# Reading a minibinder's interface with a DNA repair methyltransferase

An arginine, long and positively charged, projects from a helix at this site on methylated-DNA--protein-cysteine methyltransferase from an Actinomycetes bacterium. Small residues follow it along the helix, and a tyrosine and several loops lie nearby. Facing them is a 77-residue minibinder. Every structure and binding effect described here is computed, and none is measured.

Target sequence: MAKALIDTPIGALTVIANDVGVCRVWFGDLNENATGTAVADAHLETALTQLREYFDGERTSFDVTIDRSGRAGFRGEVLDALETVSFGQTTTYGDLAARAGRPKAARAVGSAMATNPIAIIVPCHRVLPTGGGVGQFGGGVPAKEWLLRREGSLD

Starting binder: SLEEELRGMSLDQAKNMIRMAVQGYEEEEEYPPVEEINRLLDREEFSAADLRAFLDAHPDFEDPEFQRALREWLRRR

Computed backbone of the complex, before any changes:
Amino acid sequence: MAKALIDTPIGALTVIANDVGVCRVWFGDLNENATGTAVADAHLETALTQLREYFDGERTSFDVTIDRSGRAGFRGEVLDALETVSFGQTTTYGDLAARAGRPKAARAVGSAMATNPIAIIVPCHRVLPTGGGVGQFGGGVPAKEWLLRREGSLD
Amino acid sequence: SLEEELRGMSLDQAKNMIRMAVQGYEEEEEYPPVEEINRLLDREEFSAADLRAFLDAHPDFEDPEFQRALREWLRRR
């Protein structure tokens, strides 16, 4: 697997790619050895370029190949539906549950968001609580606020 | 697997993951131990032992896959 650390306004991110595509965007340094093939290195390079463009304000959508092979069951359906929430838009846990085919399953959406392996590119920061406020985020609330402000969804 | 996806997670990341997971409980208006979970997570000296004690006391917290992955992460520490 190919791995790189990237400094961003929300802190360091670790990006990992395999021969299928990007398989992780994680907050901080991960304790994993990563050795890249030429294919994995190409996926990683594309993701790093586009992440830098996103953080610099020059990109609003990603054209990156990601590894979806771990998606199974309702969690997989939630992550698939999450990819349809565009830059500058937000949704709620309940609405995402409905989009994923189980409108009463917001609890399971919470679990899916908590375990999203590919943050930012698969945009879990765009999911907000129905009652208002920014809610919680794997990278912490300040990082979520930064991303939402970057996207024009938070003042 | 979810267990592999959580490998290398820090304690702070685990706390954030749990905070995000329990957000869905409030959306469904179910009666879970959300207040107890939040109190635990807000402690300055939150430990892996505190989380294990919580999971042992609440075997129905989250679905079985989430439970297994979190317990495996705890075991590796």

That arginine is the target's R107. Each candidate makes replacements in the binder and is compared with the current lead, initially the starting design.

## 1. What do E5D + F66L do to the starting design?

Predicted binding stays about the same. In the binder's first helix, the shorter D5 keeps a backbone hydrogen bond to the target's R24 and moves its salt bridge from target R75 to R24. In the fifth helix, L66 rests on target T115 as F66 did. Each role is still filled, which may explain the tie, and the current lead stays.

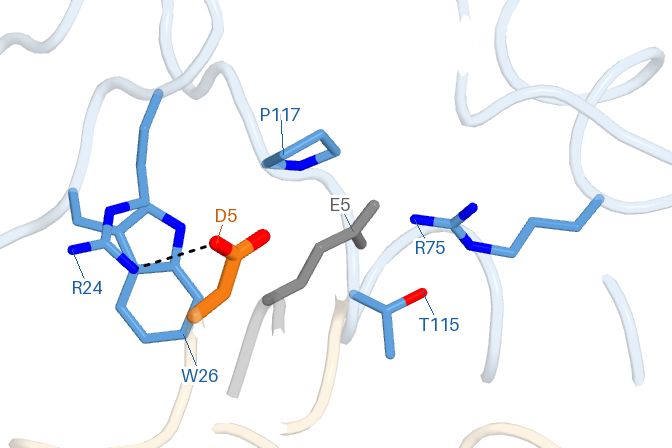
E5D near the target's R24 and R75, with the old side chain gray, the new one orange and target residues blue. Only one of the repeated predictions is pictured each time, with dashes for its possible hydrogen bonds; only those that persist from model to model count as bonds in the text.

## 2. How does M9F + E28Y compare?

It comes out behind in the prediction. Binder loop residue 9 touches the target's W26 as either methionine or phenylalanine. In another loop, E28 lies against target A105, A106 and R107 and hydrogen bonds to the backbone there, while Y28 keeps only contact with A106. A bulky ring may fit poorly here, though M9F could also be responsible.

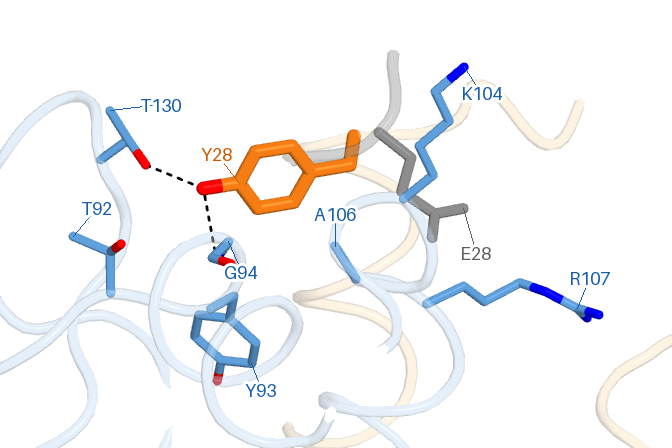
E28Y beside the target's A106 and R107.

## 3. What happens with Q13D alone?

The candidate is predicted to bind more weakly. Q13, in the binder's second helix, hydrogen bonds to the backbone of target F27, whereas D13 makes no lasting contact. The backbone hydrogen bond from binder D60 to target R107 also goes. Aspartate is shorter and brings a negative charge, so either reach or charge could matter.

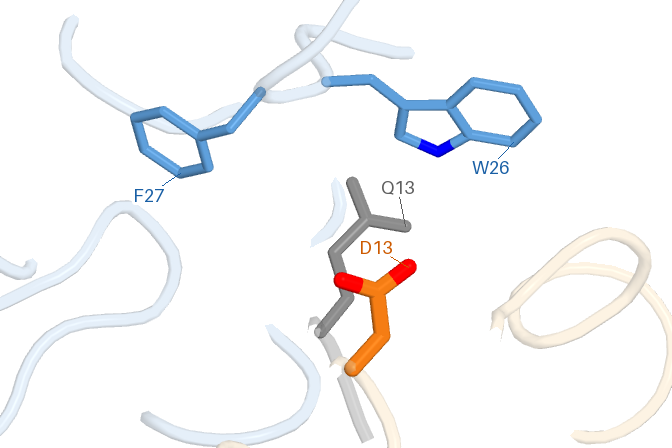
Q13D with the target's W26 and F27.

## 4. Where does L2N + Q13E land?

It lands far behind in the prediction, with no reliable placement on the target. In the current lead, L2 of the first helix rests on target T115, and Q13 bonds to target F27. Making the leucine polar and the glutamine charged could disturb both, but there are no trustworthy new contacts to check.

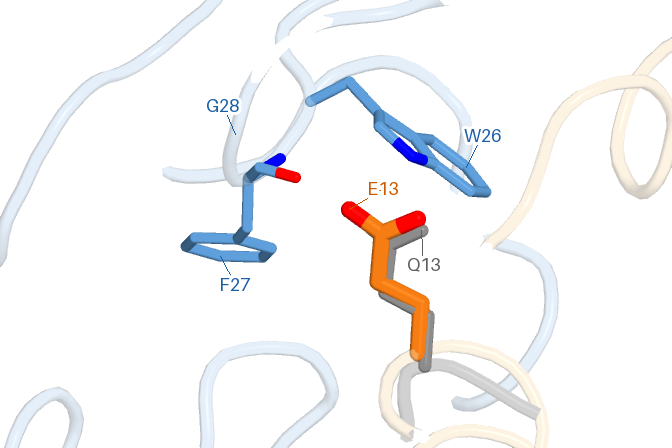
Q13E near the target's W26 and F27, with the variant laid onto the earlier design's pose.

## 5. And what of Q13E + Q23A?

This is a poorer predicted binder. E13 is as long as glutamine yet loses the bond to target F27, which points toward charge as a problem. A23, further along the second helix, still touches target Y93. Binder E27 also loses its bond to the backbone of target T130, and the cost cannot be assigned to either replacement alone.

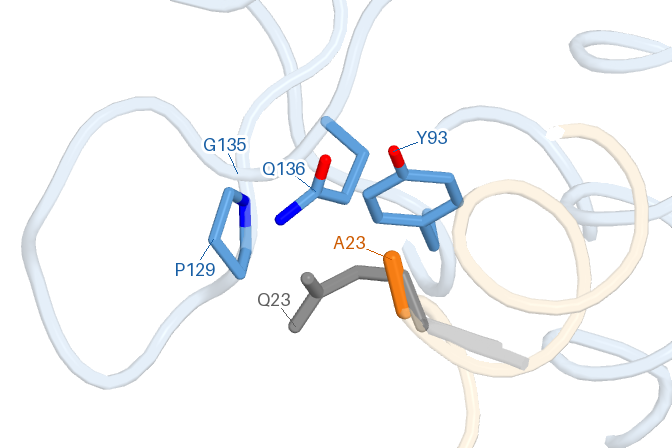
Q23A beside the target's Y93 and Q136.

## 6. Does E27D + E28Q change the prediction?

Hardly at all, and the current lead remains. Binder E27 lies against target Y93, A106 and P129 and hydrogen bonds to T130, while E28 holds the backbone of target A106 and R107. Neither D27 nor Q28 keeps a stable contact. Instead, binder G24 bonds backbone to backbone with R107 and binder E26 bonds to T130, so neighbours appear to compensate.

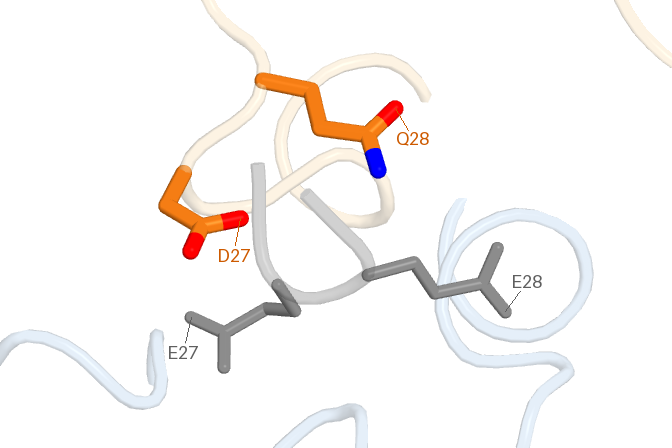
E27D + E28Q, with the old binder laid onto the new pose and no target residue close enough to draw.

## 7. What follows from M17Q + R19L?

Predicted binding is much weaker, and no dependable pose emerges. In the current lead's second helix, M17 lies on target A114 and R19 on target Q136. A polar amide may be a poor partner for alanine's methyl group, but the simultaneous loss of the arginine leaves the cause open.

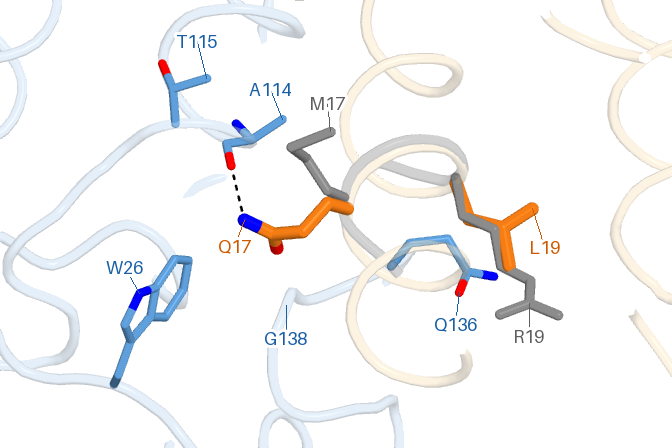
M17Q + R19L with the target's A114 and Q136.

## 8. How does N16H fare?

It falls behind in the prediction. N16, in the second helix, touches target G138 and hydrogen bonds to its backbone. H16 lies against target G138 and G140 without that bond. Glycines offer a partner little besides backbone, and the small amide probably meets it at a better distance and angle than the ring does.

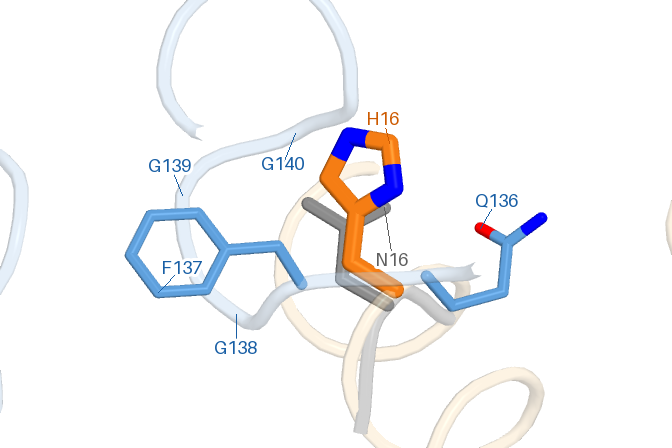
N16H along the target's G138 and G140.

## 9. What is the effect of M17L + R19S?

The pair is predicted to bind more weakly. Binder L17 still touches target A114 and S19 still touches target Q136, so the contacts do not explain the decline. Branched leucine may fit less closely than flexible methionine, or serine may cover less surface than arginine.

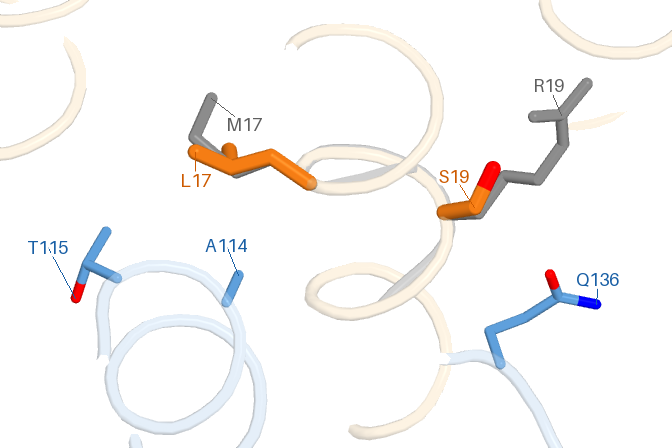
M17L + R19S beside the target's A114 and Q136.

## 10. Where does Q13N stand?

It is about level in the prediction and is not kept. Binder N13 only grazes target F27 and G138, and the bond from binder D60 to target R107 disappears. Q13D loses the same hydrogen bonds with a side chain of similar size, so its penalty more likely comes from charge.

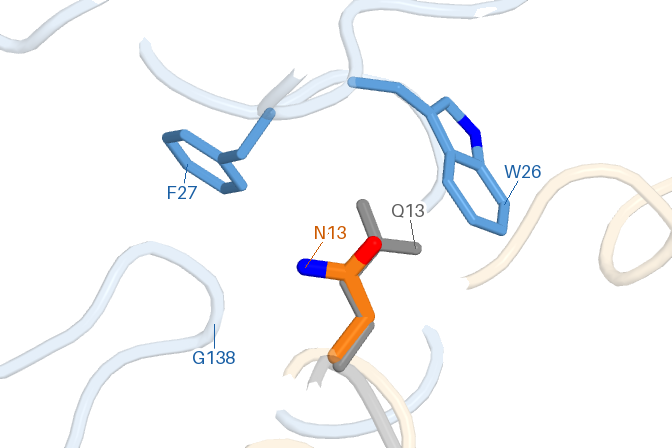
Q13N near the target's F27 and G138.

## 11. What does L2K + E62K bring?

It yields a poorer predicted binder. Binder K2 gives up the leucine's contact with target T115. In a binder loop, E62 hydrogen bonds to target S111, while K62 merely brushes target R107. Lost nonpolar contact and a positive charge near arginine are both plausible costs, and a new salt bridge from binder E28 to R107 does not offset the decline.

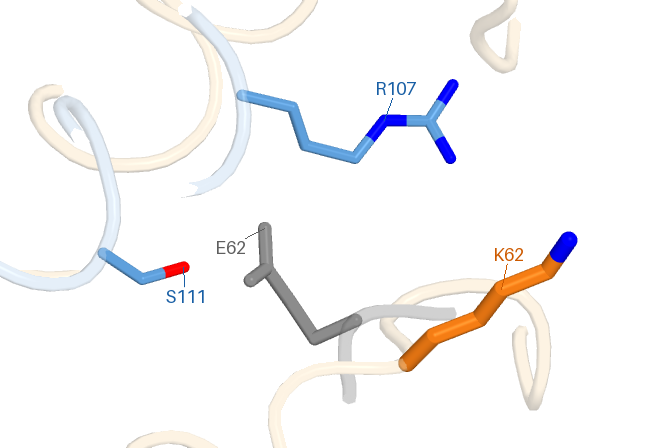
E62K with the target's R107 and S111.

## 12. How does the prediction respond to Q13R + E27R?

The candidate comes out behind, and its position on the target is uncertain. The current lead uses Q13 at target F27 and E27 around target Y93 and T130. Long, positive side chains may be hard to accommodate at these places, but without a reliable pose that remains a guess.

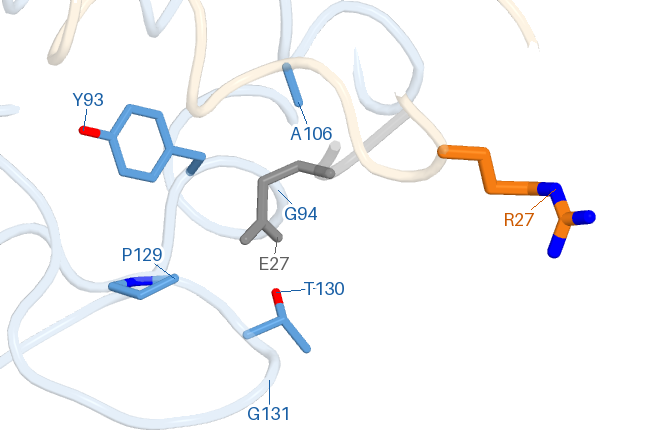
E27R near the target's Y93 and T130, with the variant laid onto the earlier design's pose.

## 13. What about M20R + F66I?

Predicted binding weakens. M20, in the second helix, nestles among target M113, A114, Q136 and F137. R20 adds hydrogen bonds to target Y93 and the backbone of C124 and Q136, but brings its charge close to target K144. I66 keeps contact with target T115 and adds S111. Repulsion and the cost of burying a charge may outweigh the new bonds, though M20R is not tested alone.

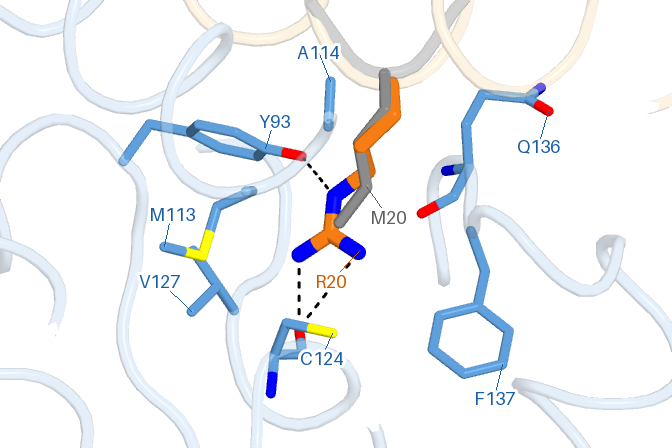
M20R among the target's Y93, M113, C124 and Q136.

## 14. Does Q13L + E27Q make a difference?

The prediction shows essentially none, so the current lead stands. Binder L13 trades the bond to target F27 for contact with target W26 and G138. Binder Q27 still touches target Y93 and P129 and bonds to the T130 backbone. Position 13 seems to accept varied uncharged residues, and position 27 seems not to need its charge.

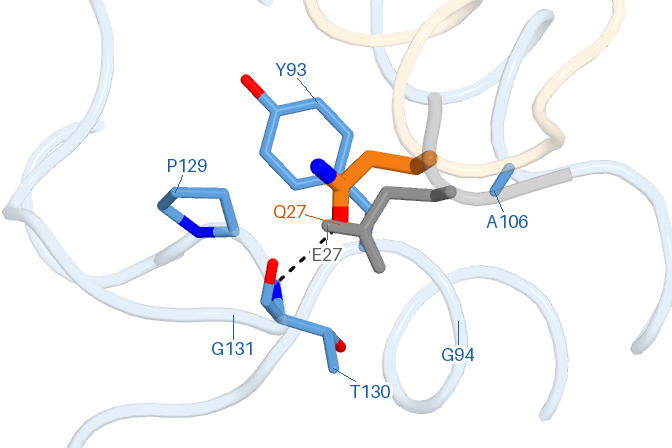
E27Q beside the target's Y93, P129 and T130.

## 15. What comes of E27Q + E28Q?

Predicted binding is again about unchanged, and neither replacement is kept. Binder Q27 now has no persistent contact, and Q28 bonds to the backbone of target K104 in place of A106 and R107. Binder G24 picks up the R107 backbone, while binder Q23 touches target G135. This loop apparently has alternative arrangements of similar value.

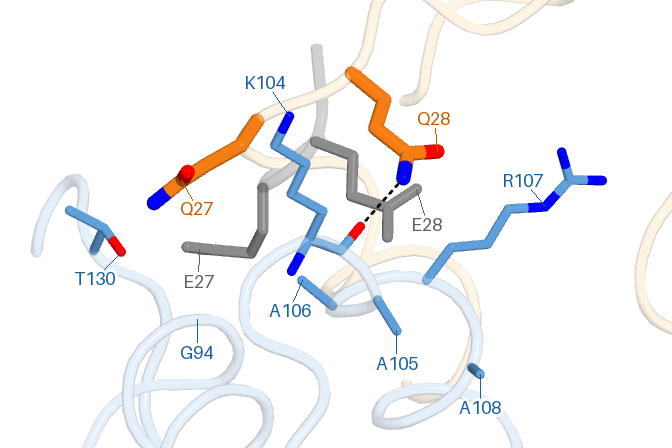
E27Q + E28Q near the target's K104, R107 and T130.

## 16. What does H58Q do?

It comes out ahead in the prediction and becomes the current lead. Neither histidine nor glutamine at this binder loop position holds a contact with the target. Nearby, however, binder F61 gains a backbone-to-backbone hydrogen bond with target A108, and binder E28 forms a salt bridge with target R107. Some contacts fade, including the bond from binder Q13 to target F27. The benefit is probably indirect, perhaps through the way the loop settles.

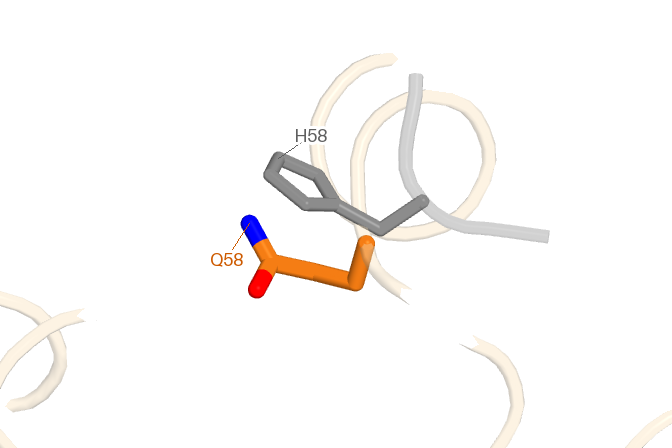
H58Q, with the old binder laid onto the new pose and no target residue near enough to draw.

## 17. How does M20I + Y31F compare with the H58Q design?

It is predicted to bind more tightly, and both replacements are carried forward. Binder I20 keeps contact with target A114, Q136 and F137 and exchanges G138 for M113. Binder Q23 gains hydrogen bonds to target Y93 and the Q136 backbone. In the following loop, F31 loses the tyrosine's hydrogen bond and contact with target R107. A compact, nonpolar isoleucine may seat the helix better, but the credit belongs to the pair.

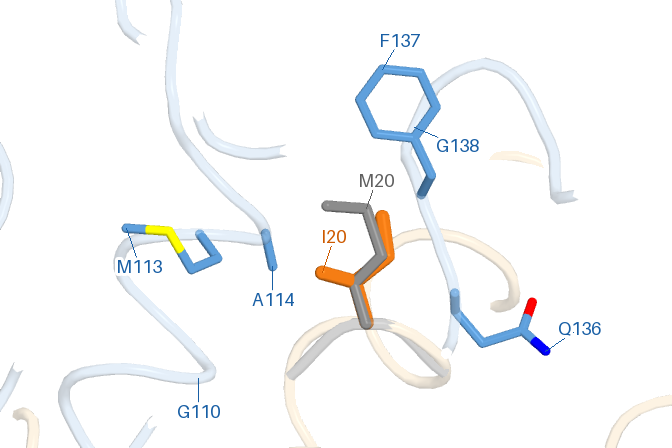
M20I among the target's M113, A114, Q136 and F137.

## 18. What happens with A21L + E65Y?

The result is a much poorer predicted binder, and the pose shifts. A21, in the second helix, just skims target R107, G110, S111 and A114, while L21 presses on S111. In the fifth helix, Y65 lies on target R75 and T115 but lacks the glutamate's salt bridge to R75. Binder Q23 loses its recent hydrogen bonds. Leucine may wedge the helices apart, and the missing salt bridge may also count.

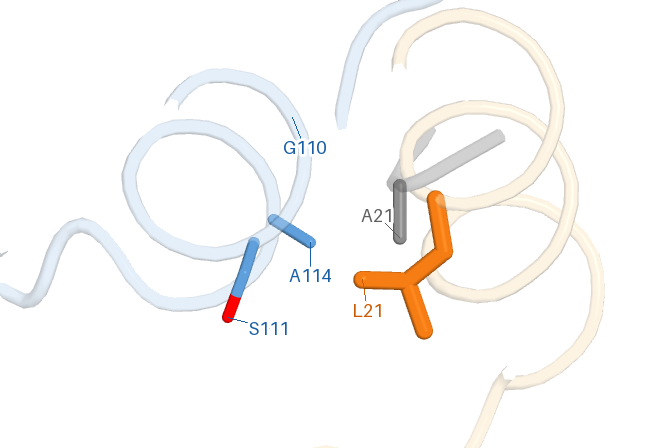
A21L facing the target's G110, S111 and A114.

## 19. Where does A21T + F66Y come out?

It is a better predicted binder and becomes the current lead. Binder T21 settles against target G110 and S111, and Y66 touches target S111 and T115 as F66 did. Binder E26 gains contact with target Y93 and a bond to the G94 backbone, while the binder's Q23 bond to Y93 and E28 salt bridge to R107 are lost. Threonine may fill a gap too tight for leucine, although the added hydroxyl of Y66 could contribute.

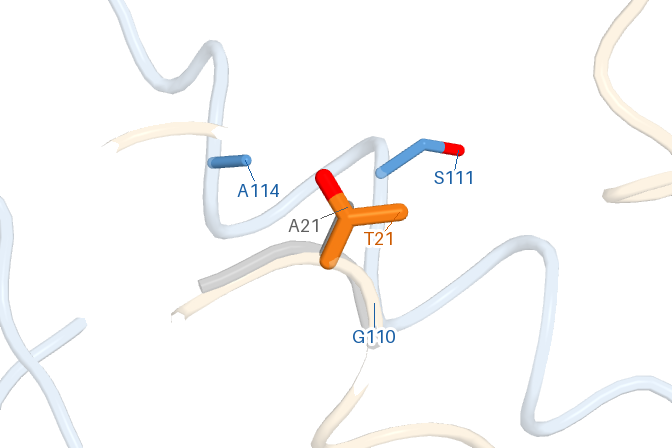
A21T facing the target's G110, S111 and A114.

## What does this target want from a binder?

The best design overall carries M20I + T21 in the second helix and, in full, differs from the start by M20I + A21T + Y31F + H58Q + F66Y. It is predicted to bind far more tightly than the start, with a confidently modelled interface.

Final binder: SLEEELRGMSLDQAKNMIRITVQGYEEEEEFPPVEEINRLLDREEFSAADLRAFLDAQPDFEDPEYQRALREWLRRR

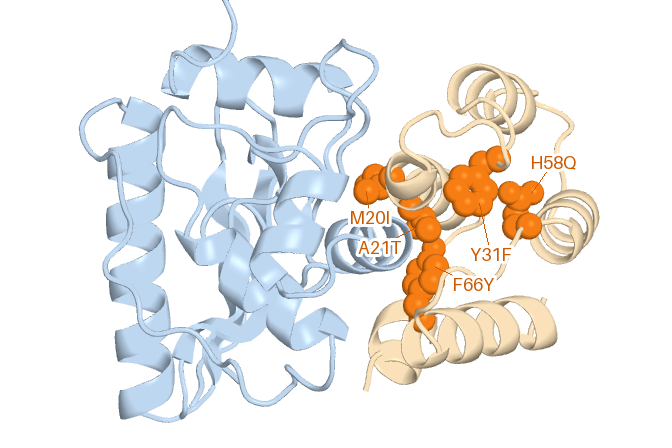
The final complex, with the target pale blue, the binder pale orange and side chains that differ from the start as orange spheres.

The predictions favor a second helix that fits closely against the target's small residues. That means nonpolar I20 among target M113, A114, Q136 and F137, modestly sized T21 against G110 and S111, and the amide of N16 on the backbone of F137 and G138. Binder M17, R19 and Q23 complete this face, while L2 and Y66 cover target T115 and E5 pairs with target R24.

Around the target's R107, the favored design places the rings of Y25 and F31, with F31 in contact in the final model, along with a salt bridge from E62. The binder's backbone at D60 and F61 bonds to target R107 and A108, supported perhaps by glutamine at 58. Binder D63 bonds to target S111, and E26 to target G94 and T130, while positions 27 and 28 tolerate some polar alternatives.

The predictions disfavor charge at binder position 13 and histidine at 16. On the less certain evidence of paired replacements, they also argue against polar residues at 2, changing 17 and 19 together, arginine at 20, bulk at 21 or 28, and lysine at 62.